Swaps in a minibinder against bacteriophage lambda head decoration protein D

The site on bacteriophage lambda head decoration protein D is made of loops rich in glycine, alanine and leucine. Such a surface offers few polar side chains to pair with, so a binder must find its grip on small nonpolar patches and exposed backbone. Every structure and outcome here is computed, and none rests on a binding measurement.

Target sequence: MTALSADRTTPRRERHKRHVPVGGAVKLYAGAMVGINAAGFLVPVTAVATLKAVARNERTVDNLLGANGAQVAETSLGTFRYENSASADLITRADIGSDAYGVDDQTVAKTSATNTRSVVGKIHDVDDQGVWVTFA

Starting design, a minibinder of 71 residues: QNPDSPNSPDEPALEAEFLVFRREFLARNGGKTDANWLRLYREFAARAGRLPRKARRSLARLEALEREAQQ

Predicted starting complex, target first:
């Protein structure tokens, strides 16, 4: 009843790129971490626990005067370097393979701060320049 | 005149006025819903006599969506 009875042309897309409608009253900077909010719009990563599908924003999109969805942004999956946190939130080599949490649109931490942060990706590597985070 | 030009001499002042109005409007009216955006744009245009170009583009999109929903 739902099974195929003939061949299907199945469209293909690149897996690592996505075009997402941008949230109202925000600006997305090129290179920033951005995530999809509960309403389905792309916003900068901030210290909220509700963002998903975090990725690197490819080009600056200024939607400060626009409503939800007035502009579209392109995002990329991959492994990118972002700023580490300090003190209790500092990511070290012991955290490689664990979740990274978003503090802001360029900064990651190793804890959710009691469910106040979203998971942004997996910690791929850590060095003296920052944290390599994989968005997958 | 090119509506996408960042060099329009009156556009920055109008945008600044719009941003103040927007902050107050959304705080007063419960946030970023499509209905609130339509009301916000229309009320600012009535008060100021015009909208910033980027806001006008956004309003045009919302009005097109509103027309489709009424069919």
């Amino acid at each position: 009843m739902t099974a195929l009875s003939a061949d299907r042309t199945t469209p293909r897309r690149e897996r690592h790129k996505r075009h997402v409608p941008v949230g109202g009253a925000v600006k997305l900077y090129a290179g920033a971490m951005v995530g999809i909010n509960a309403a389905g719009f792309l916003v900068p990563v901030t210290a909220v626990a509700t963002l998903k599908a975090v990725a690197r924003n490819e080009r600056t999109v200024d939607n400060l005067l626009g409503a939800n969805g007035a502009q579209v942004a392109e995002t990329s999956l991959g492994t990118f370097r972002y700023e580490n946190s300090a003190s209790a939130d500092l990511i070290t080599r012991a955290d490689i393979g664990s979740d990274a949490y978003g503090v802001d649109d360029q900064t990651v931490a190793k804890t959710s701060a009691t469910n106040t942060r979203s998971v942004v990706g997996k910690i791929h590597d850590v060095d003296d320049q920052g944290v390599w985070v994989t968005f997958a | 005149q090119n509506p996408d030009s960042p060099n329009s001499p009156d556009e920055p002042a109008l945008e600044a006025e719009f941003l103040v109005f927007r902050r107050e409007f959304l705080a007063r009216n419960g946030g970023k819903t499509d209905a609130n955006w339509l009301r916000l744009y229309r009320e600012f245009a009535a008060r100021a006599g015009r909208l910033p170009r980027k806001a006008r583009r956004s309003l045009a999109r919302l009005e097109a969506l509103e027309r489709e929903a009424q069919q």

The binder presents three helices and their connecting loops to the target's Gly24 to Val26, Asp62, and Leu64 to Ala70. Each candidate is made from, and compared with, the working design, meaning the best one so far. Swaps always refer to the binder.

The first candidate combines Leu19Ile, Arg22Phe and Ser58Ala. In helix 1, Leu19 rests on target Leu65, while Arg22 touches Ala25 and hydrogen-bonds to the Leu64 backbone. Ser58, in helix 3, bonds to the Ala67 backbone. The short version: likely much worse binding. The binder has no reliable placement, and the three swaps cannot be separated here.

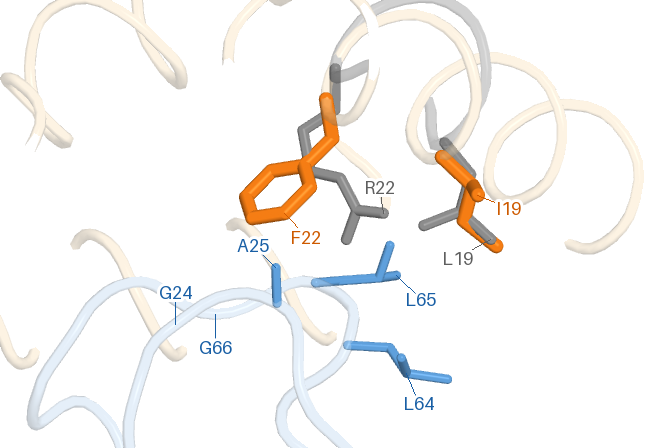
Arg22Phe and Leu19Ile near target Ala25, Leu64 and Leu65, with old side chains in gray, new ones in orange and target residues in blue. Dashes in these pictures mark polar contacts in a single prediction; the text goes by what most predictions agree on, which may be fewer bonds.

Phe18Thr replaces a helix 1 ring that lies against target Leu65. What happens to predicted binding is that it falls sharply. No dependable complex emerges, probably because a small, polar threonine cannot cover the leucine as the ring does.

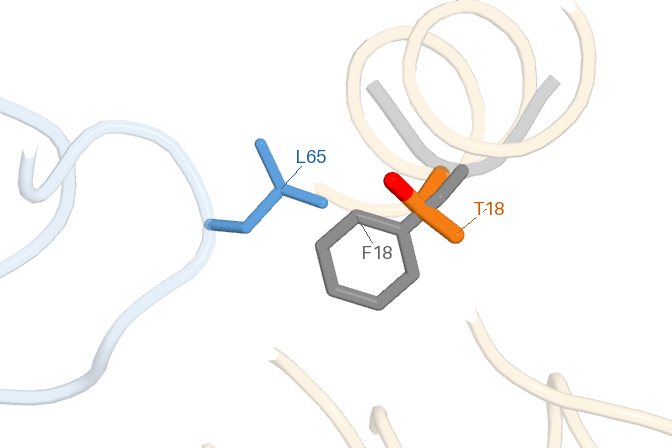
Phe18Thr overlaid on the earlier pose, beside target Leu65.

Next come Ala13Arg, Glu15Ile and Ala48Val. Glu15, in helix 1, touches target Leu65, whereas Ala13 (helix 1) and Ala48 (helix 2) make no lasting target contact. Following these swaps, the binder is expected to hold the target more tightly, and all three enter the working design. Ile15 keeps the Leu65 contact, and the other two still make none. A nonpolar neighbor plausibly suits leucine better than a carboxylate does, although no swap is isolated.

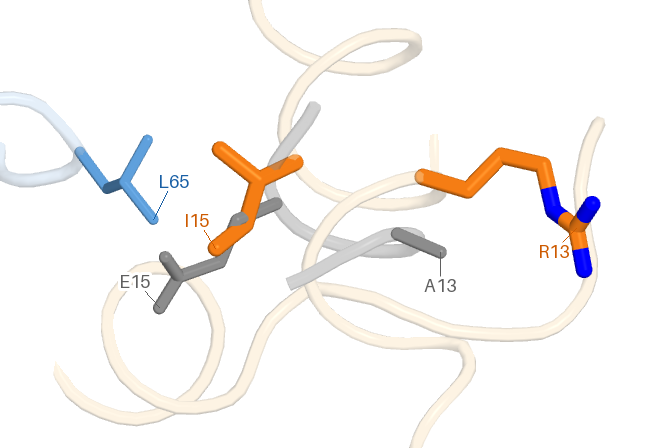
Glu15Ile and Ala13Arg, with target Leu65.

Glu68Ala alters a helix 3 residue with no persistent target contact. In silico, affinity is on par with the working design, and the swap is not kept. The alanine is also out of contact, which probably explains the neutral result, though binder Lys32 gains a contact with target Gly24.

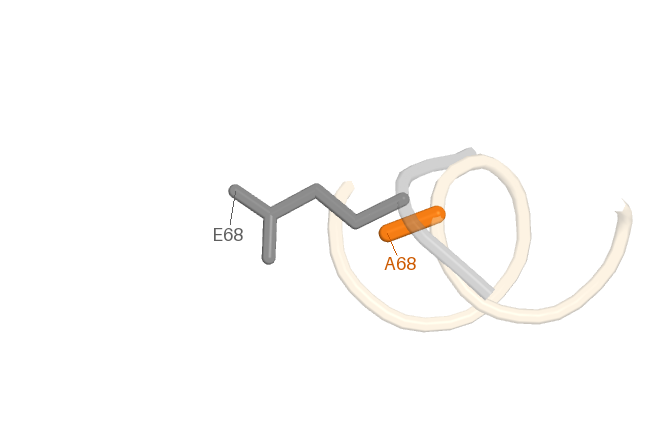
Glu68Ala, with no target residue near enough to be drawn.

Pro52Lys changes a loop proline that sits against target Leu65. The bottom line is much poorer predicted binding. The complex becomes uncertain, perhaps because lysine both loosens the loop and brings charge to a nonpolar contact.

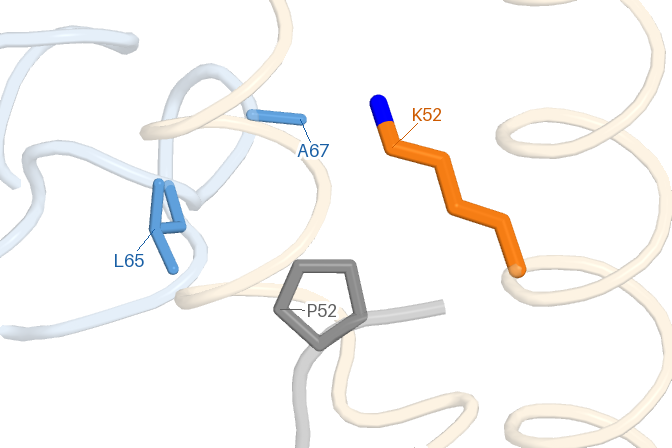
Pro52Lys overlaid on the earlier pose, near target Leu65 and Ala67.

Leu19Met, Lys32Arg and Pro52Leu are tried together. Leu19 and Pro52 touch target Leu65, and the loop residue Lys32 hydrogen-bonds to the Gly24 backbone and, through its own backbone, to Asn68. In short, binding is likely far worse. No clear pose remains. Since the swaps preserve charge and nonpolar character, shape may be what matters.

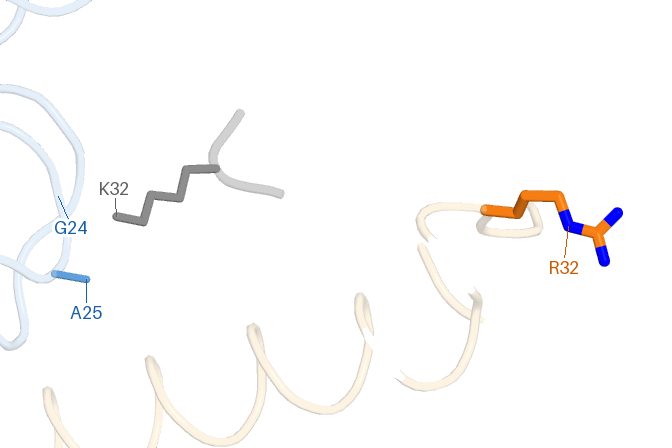
Lys32Arg overlaid on the earlier pose, near target Gly24 and Ala25.

The next candidate carries Phe18Leu, Arg22Gln and Ala55Ser. Phe18 meets target Leu65, Arg22 meets Ala25 and Leu64, and Ala55 in helix 3 only grazes Leu65. Modelled binding goes down steeply. The binder finds no settled position; loss of the ring is a plausible but unisolated cause.

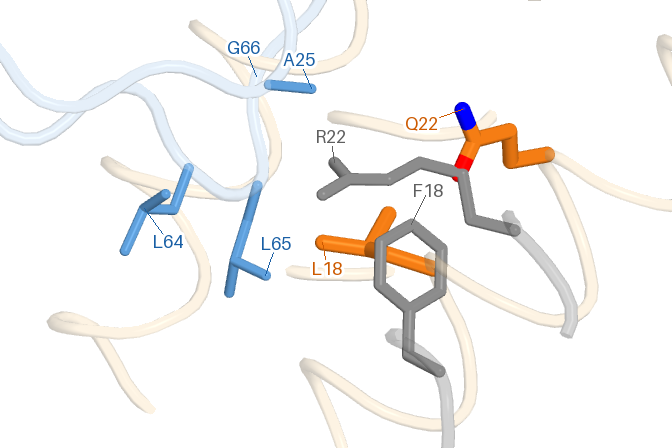
Arg22Gln and Phe18Leu overlaid on the earlier pose, near target Ala25, Leu64 and Leu65.

Arg22Asp, Tyr41Gly and Ala55Gly alter the same arginine and alanine, along with a helix 2 tyrosine that hydrogen-bonds to the backbone of target Leu65 and Ala67. With these swaps, the binder is predicted to hold far less tightly. Its placement is unresolved. Glycine cannot make the tyrosine's side-chain bonds, and two new glycines may also destabilize the helices.

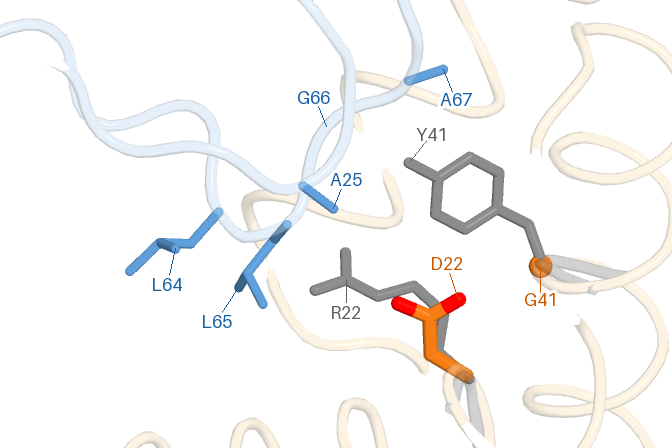
Arg22Asp and Tyr41Gly overlaid on the earlier pose, near target Leu64, Leu65 and Ala67.

Ser58Ala now appears alone. In the working design, the serine touches target Gly66 and bonds to the Ala67 backbone. Computed affinity declines greatly. Ala58 merely brushes Leu65, Gly66 and Ala67, while binder Trp37 loses Ala25 and binder Arg61 no longer lies against Gly69. The hydroxyl appears to hold the target loop in register, and its loss could be enough to explain the first candidate.

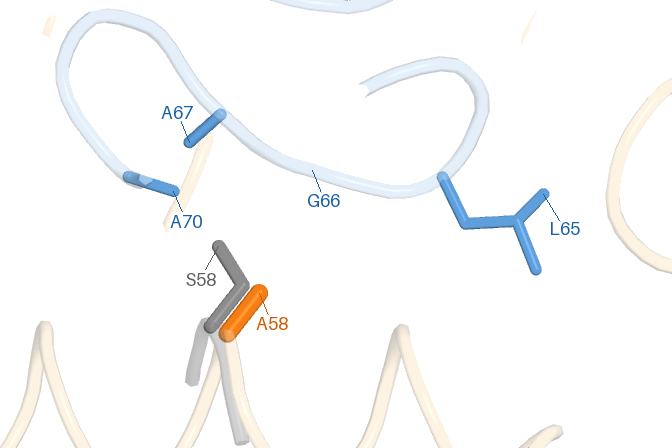
Ser58Ala beside target Leu65, Gly66 and Ala67.

Arg61Val shortens a helix 3 side chain that bonds to the backbone of target Asn68 and Gly69 and lies against Gly69 and Ala70. The upshot is poorer predicted binding. Valine only skims Ala70, and binder Trp37 trades its Ala25 contact for Asn68. Arginine's reach and hydrogen-bond donors seem well matched to this exposed backbone.

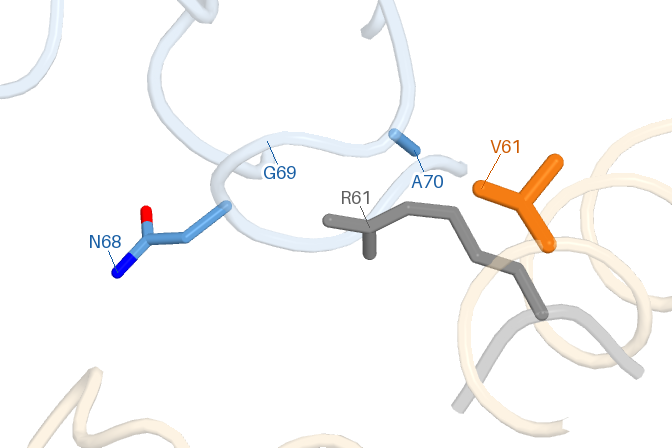
Arg61Val beside target Asn68, Gly69 and Ala70.

Ile15Val, Ser58Asp and Arg61Lys change the residues facing target Leu65, Gly66 to Ala67, and Asn68 to Ala70, respectively. The brief answer is that binding is likely much worse. No trustworthy arrangement is found. Aspartate cannot donate a hydrogen bond as serine can, and lysine lacks arginine's broad donor group, so either may contribute.

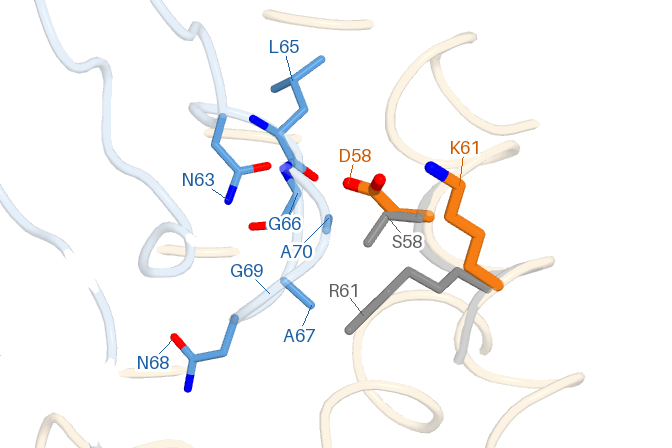
Arg61Lys and Ser58Asp overlaid on the earlier pose, along target Gly66 to Ala70.

Arg22Pro, Ala55Ser and Arg61Leu replace the arginine at target Ala25 and Leu64, the alanine at the edge of Leu65, and the arginine at Asn68 to Ala70. Predicted binding drops a long way. The pose is undefined. Proline may disrupt helix 1, and leucine, like valine, cannot supply Arg61's hydrogen bonds.

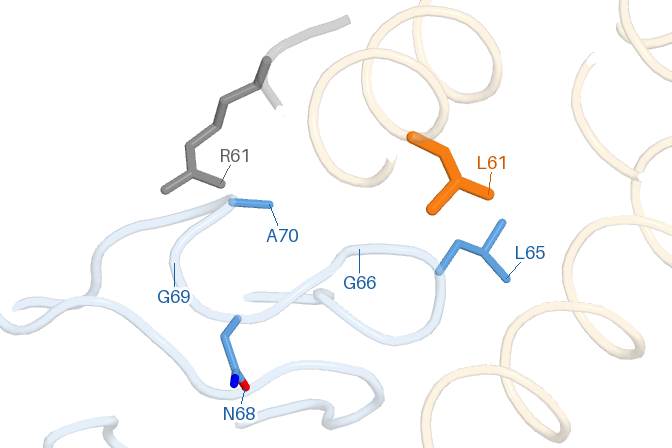
Arg61Leu overlaid on the earlier pose, near target Asn68, Gly69 and Ala70.

Leu19Arg, Pro52Arg and Lys54Arg each replace a residue touching target Leu65, the last from helix 3. After these swaps, the binder is expected to bind much less tightly. It has no convincing placement, plausibly because bulky, charged groups now crowd a nonpolar side chain.

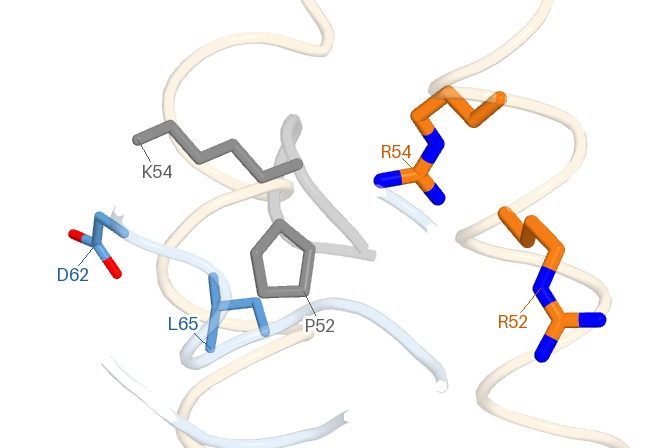
Lys54Arg and Pro52Arg overlaid on the earlier pose, near target Asp62 and Leu65.

Trp37Phe shrinks a helix 2 ring that spans target Gly24, Ala25, Gly66 and Ala67. In silico, affinity declines relative to the working design. Phenylalanine retains only Gly24 and Ala67, and binder Lys32 loses its hydrogen bonds to Gly24 and Asn68. The larger indole seems needed to bridge the two loops and support the neighboring bonds.

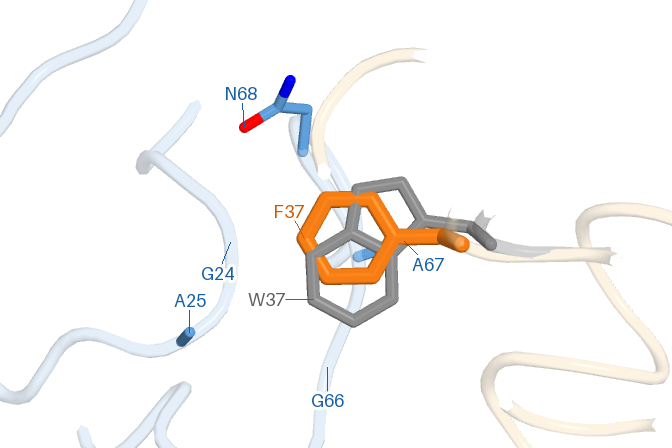
Trp37Phe among target Gly24, Ala25, Gly66 and Ala67.

Trp37Phe returns with Lys54Val and Ala55Met, altering that bridge and two residues bordering target Leu65. The net result is far poorer predicted binding. Unlike Trp37Phe alone, this candidate cannot be placed reliably, which suggests an added cost from one or both helix 3 swaps.

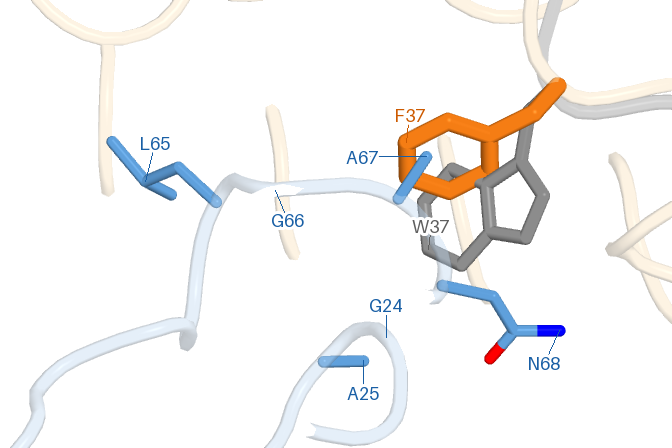
Trp37Phe overlaid on the earlier pose, near target Gly24, Ala25 and Leu65 to Asn68.

Phe18Tyr, Arg22Asp and Pro52Ile change two partners of target Leu65 and the arginine beside Ala25 and Leu64. Put briefly, binding is likely far worse. There is no firm pose to explain why, although every replacement of Pro52 so far accompanies a large decline.

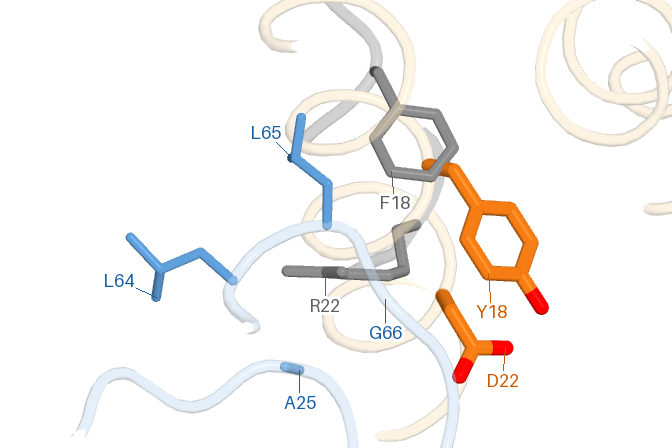
Arg22Asp and Phe18Tyr overlaid on the earlier pose, near target Ala25, Leu64 and Leu65.

Arg22Ala, on its own, removes the side chain that touches target Ala25 and bonds to the Leu64 backbone. Predicted binding goes up, and the swap joins the working design. Ala22 has no lasting target contact, but binder Leu19 now reaches Leu64, Lys32 rests on Gly24, and Trp37 extends to Leu65. A small, helix-friendly residue may let its neighbors settle closer. The earlier declines involving position 22 therefore probably reflect the particular replacements or their companion swaps, rather than the loss of arginine.

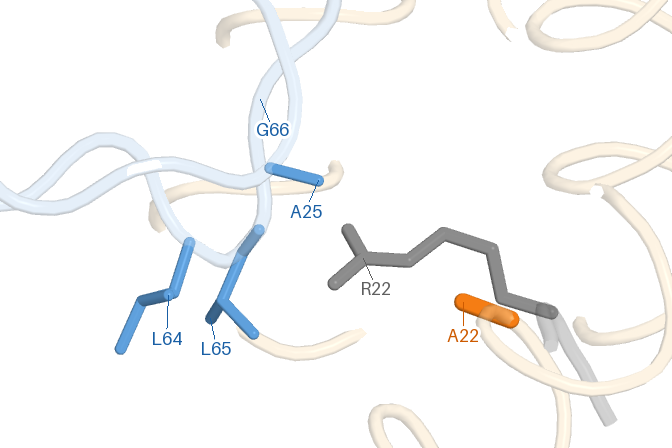
Arg22Ala near target Ala25, Leu64 and Leu65.

Lys32Gly, Trp37Ala and Ser58Asn follow. Lys32 engages target Gly24 and Asn68, Trp37 covers Gly24, Ala25 and Leu65 to Ala67, and Ser58 bonds to Ala67. With these swaps, the binder is predicted to hold much less tightly. No credible complex forms, consistent with the cost of changing Trp37 or Ser58 singly.

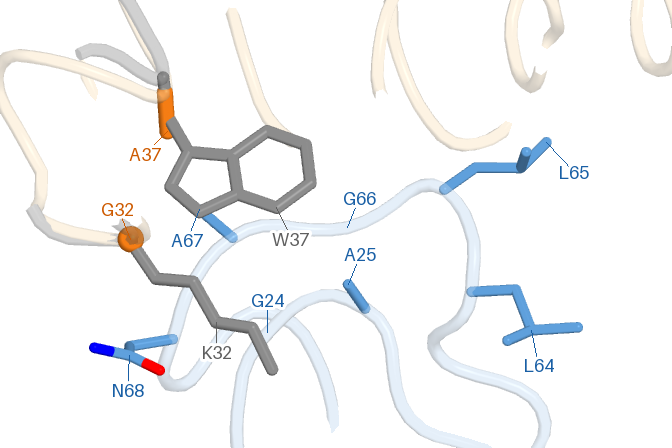
Lys32Gly and Trp37Ala overlaid on the earlier pose, near target Gly24, Ala25 and Leu65 to Asn68.

Another candidate pairs Lys32Gly and Trp37Ala with Ser58Thr, changing the same contacts on both target loops. Computed affinity falls far below that of the working design. The placement is again uncertain. Threonine keeps a hydroxyl but does not rescue the combination, and its own effect remains unknown.

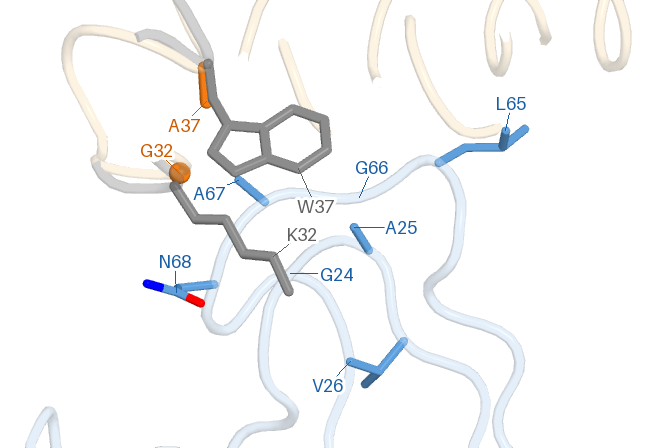
Trp37Ala and Lys32Gly overlaid on the earlier pose, near target Gly24 to Val26 and Leu65 to Asn68.

The best design overall carries Ala13Arg, Glu15Ile, Arg22Ala and Ala48Val. It is predicted to bind better than the starting design, with a confidently modelled interface.

Final sequence: QNPDSPNSPDEPRLIAEFLVFAREFLARNGGKTDANWLRLYREFAARVGRLPRKARRSLARLEALEREAQQ

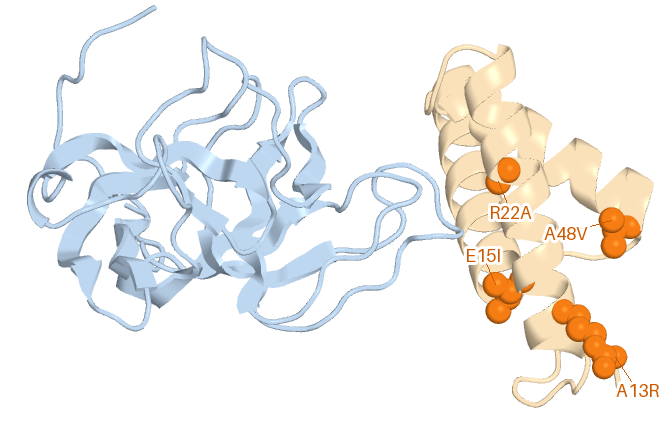
The final complex, with the target in pale blue, the binder in pale orange and side chains that differ from the start as orange spheres.

The predictions favor a close, largely nonpolar enclosure of target Leu65, built from binder Ile15, Phe18, Leu19 and Pro52, with Lys54 alongside also bonding to the backbone of target Asp62. They favor a broad tryptophan at binder position 37 to bridge the loops, a small alanine at 22, and Leu62 against target Ala67. The target's exposed backbone takes hydrogen bonds from binder Lys32, Tyr41, Ser58 and Arg61. Single swaps support Phe18, Ala22, Trp37, Pro52, Ser58 and Arg61 directly, while the rest depend on contacts or combined swaps. The changes to avoid, on these predictions, are shrinking the aromatic rings, replacing the loop proline, adding charge around Leu65, and removing the hydrogen-bond donors at positions 58 and 61.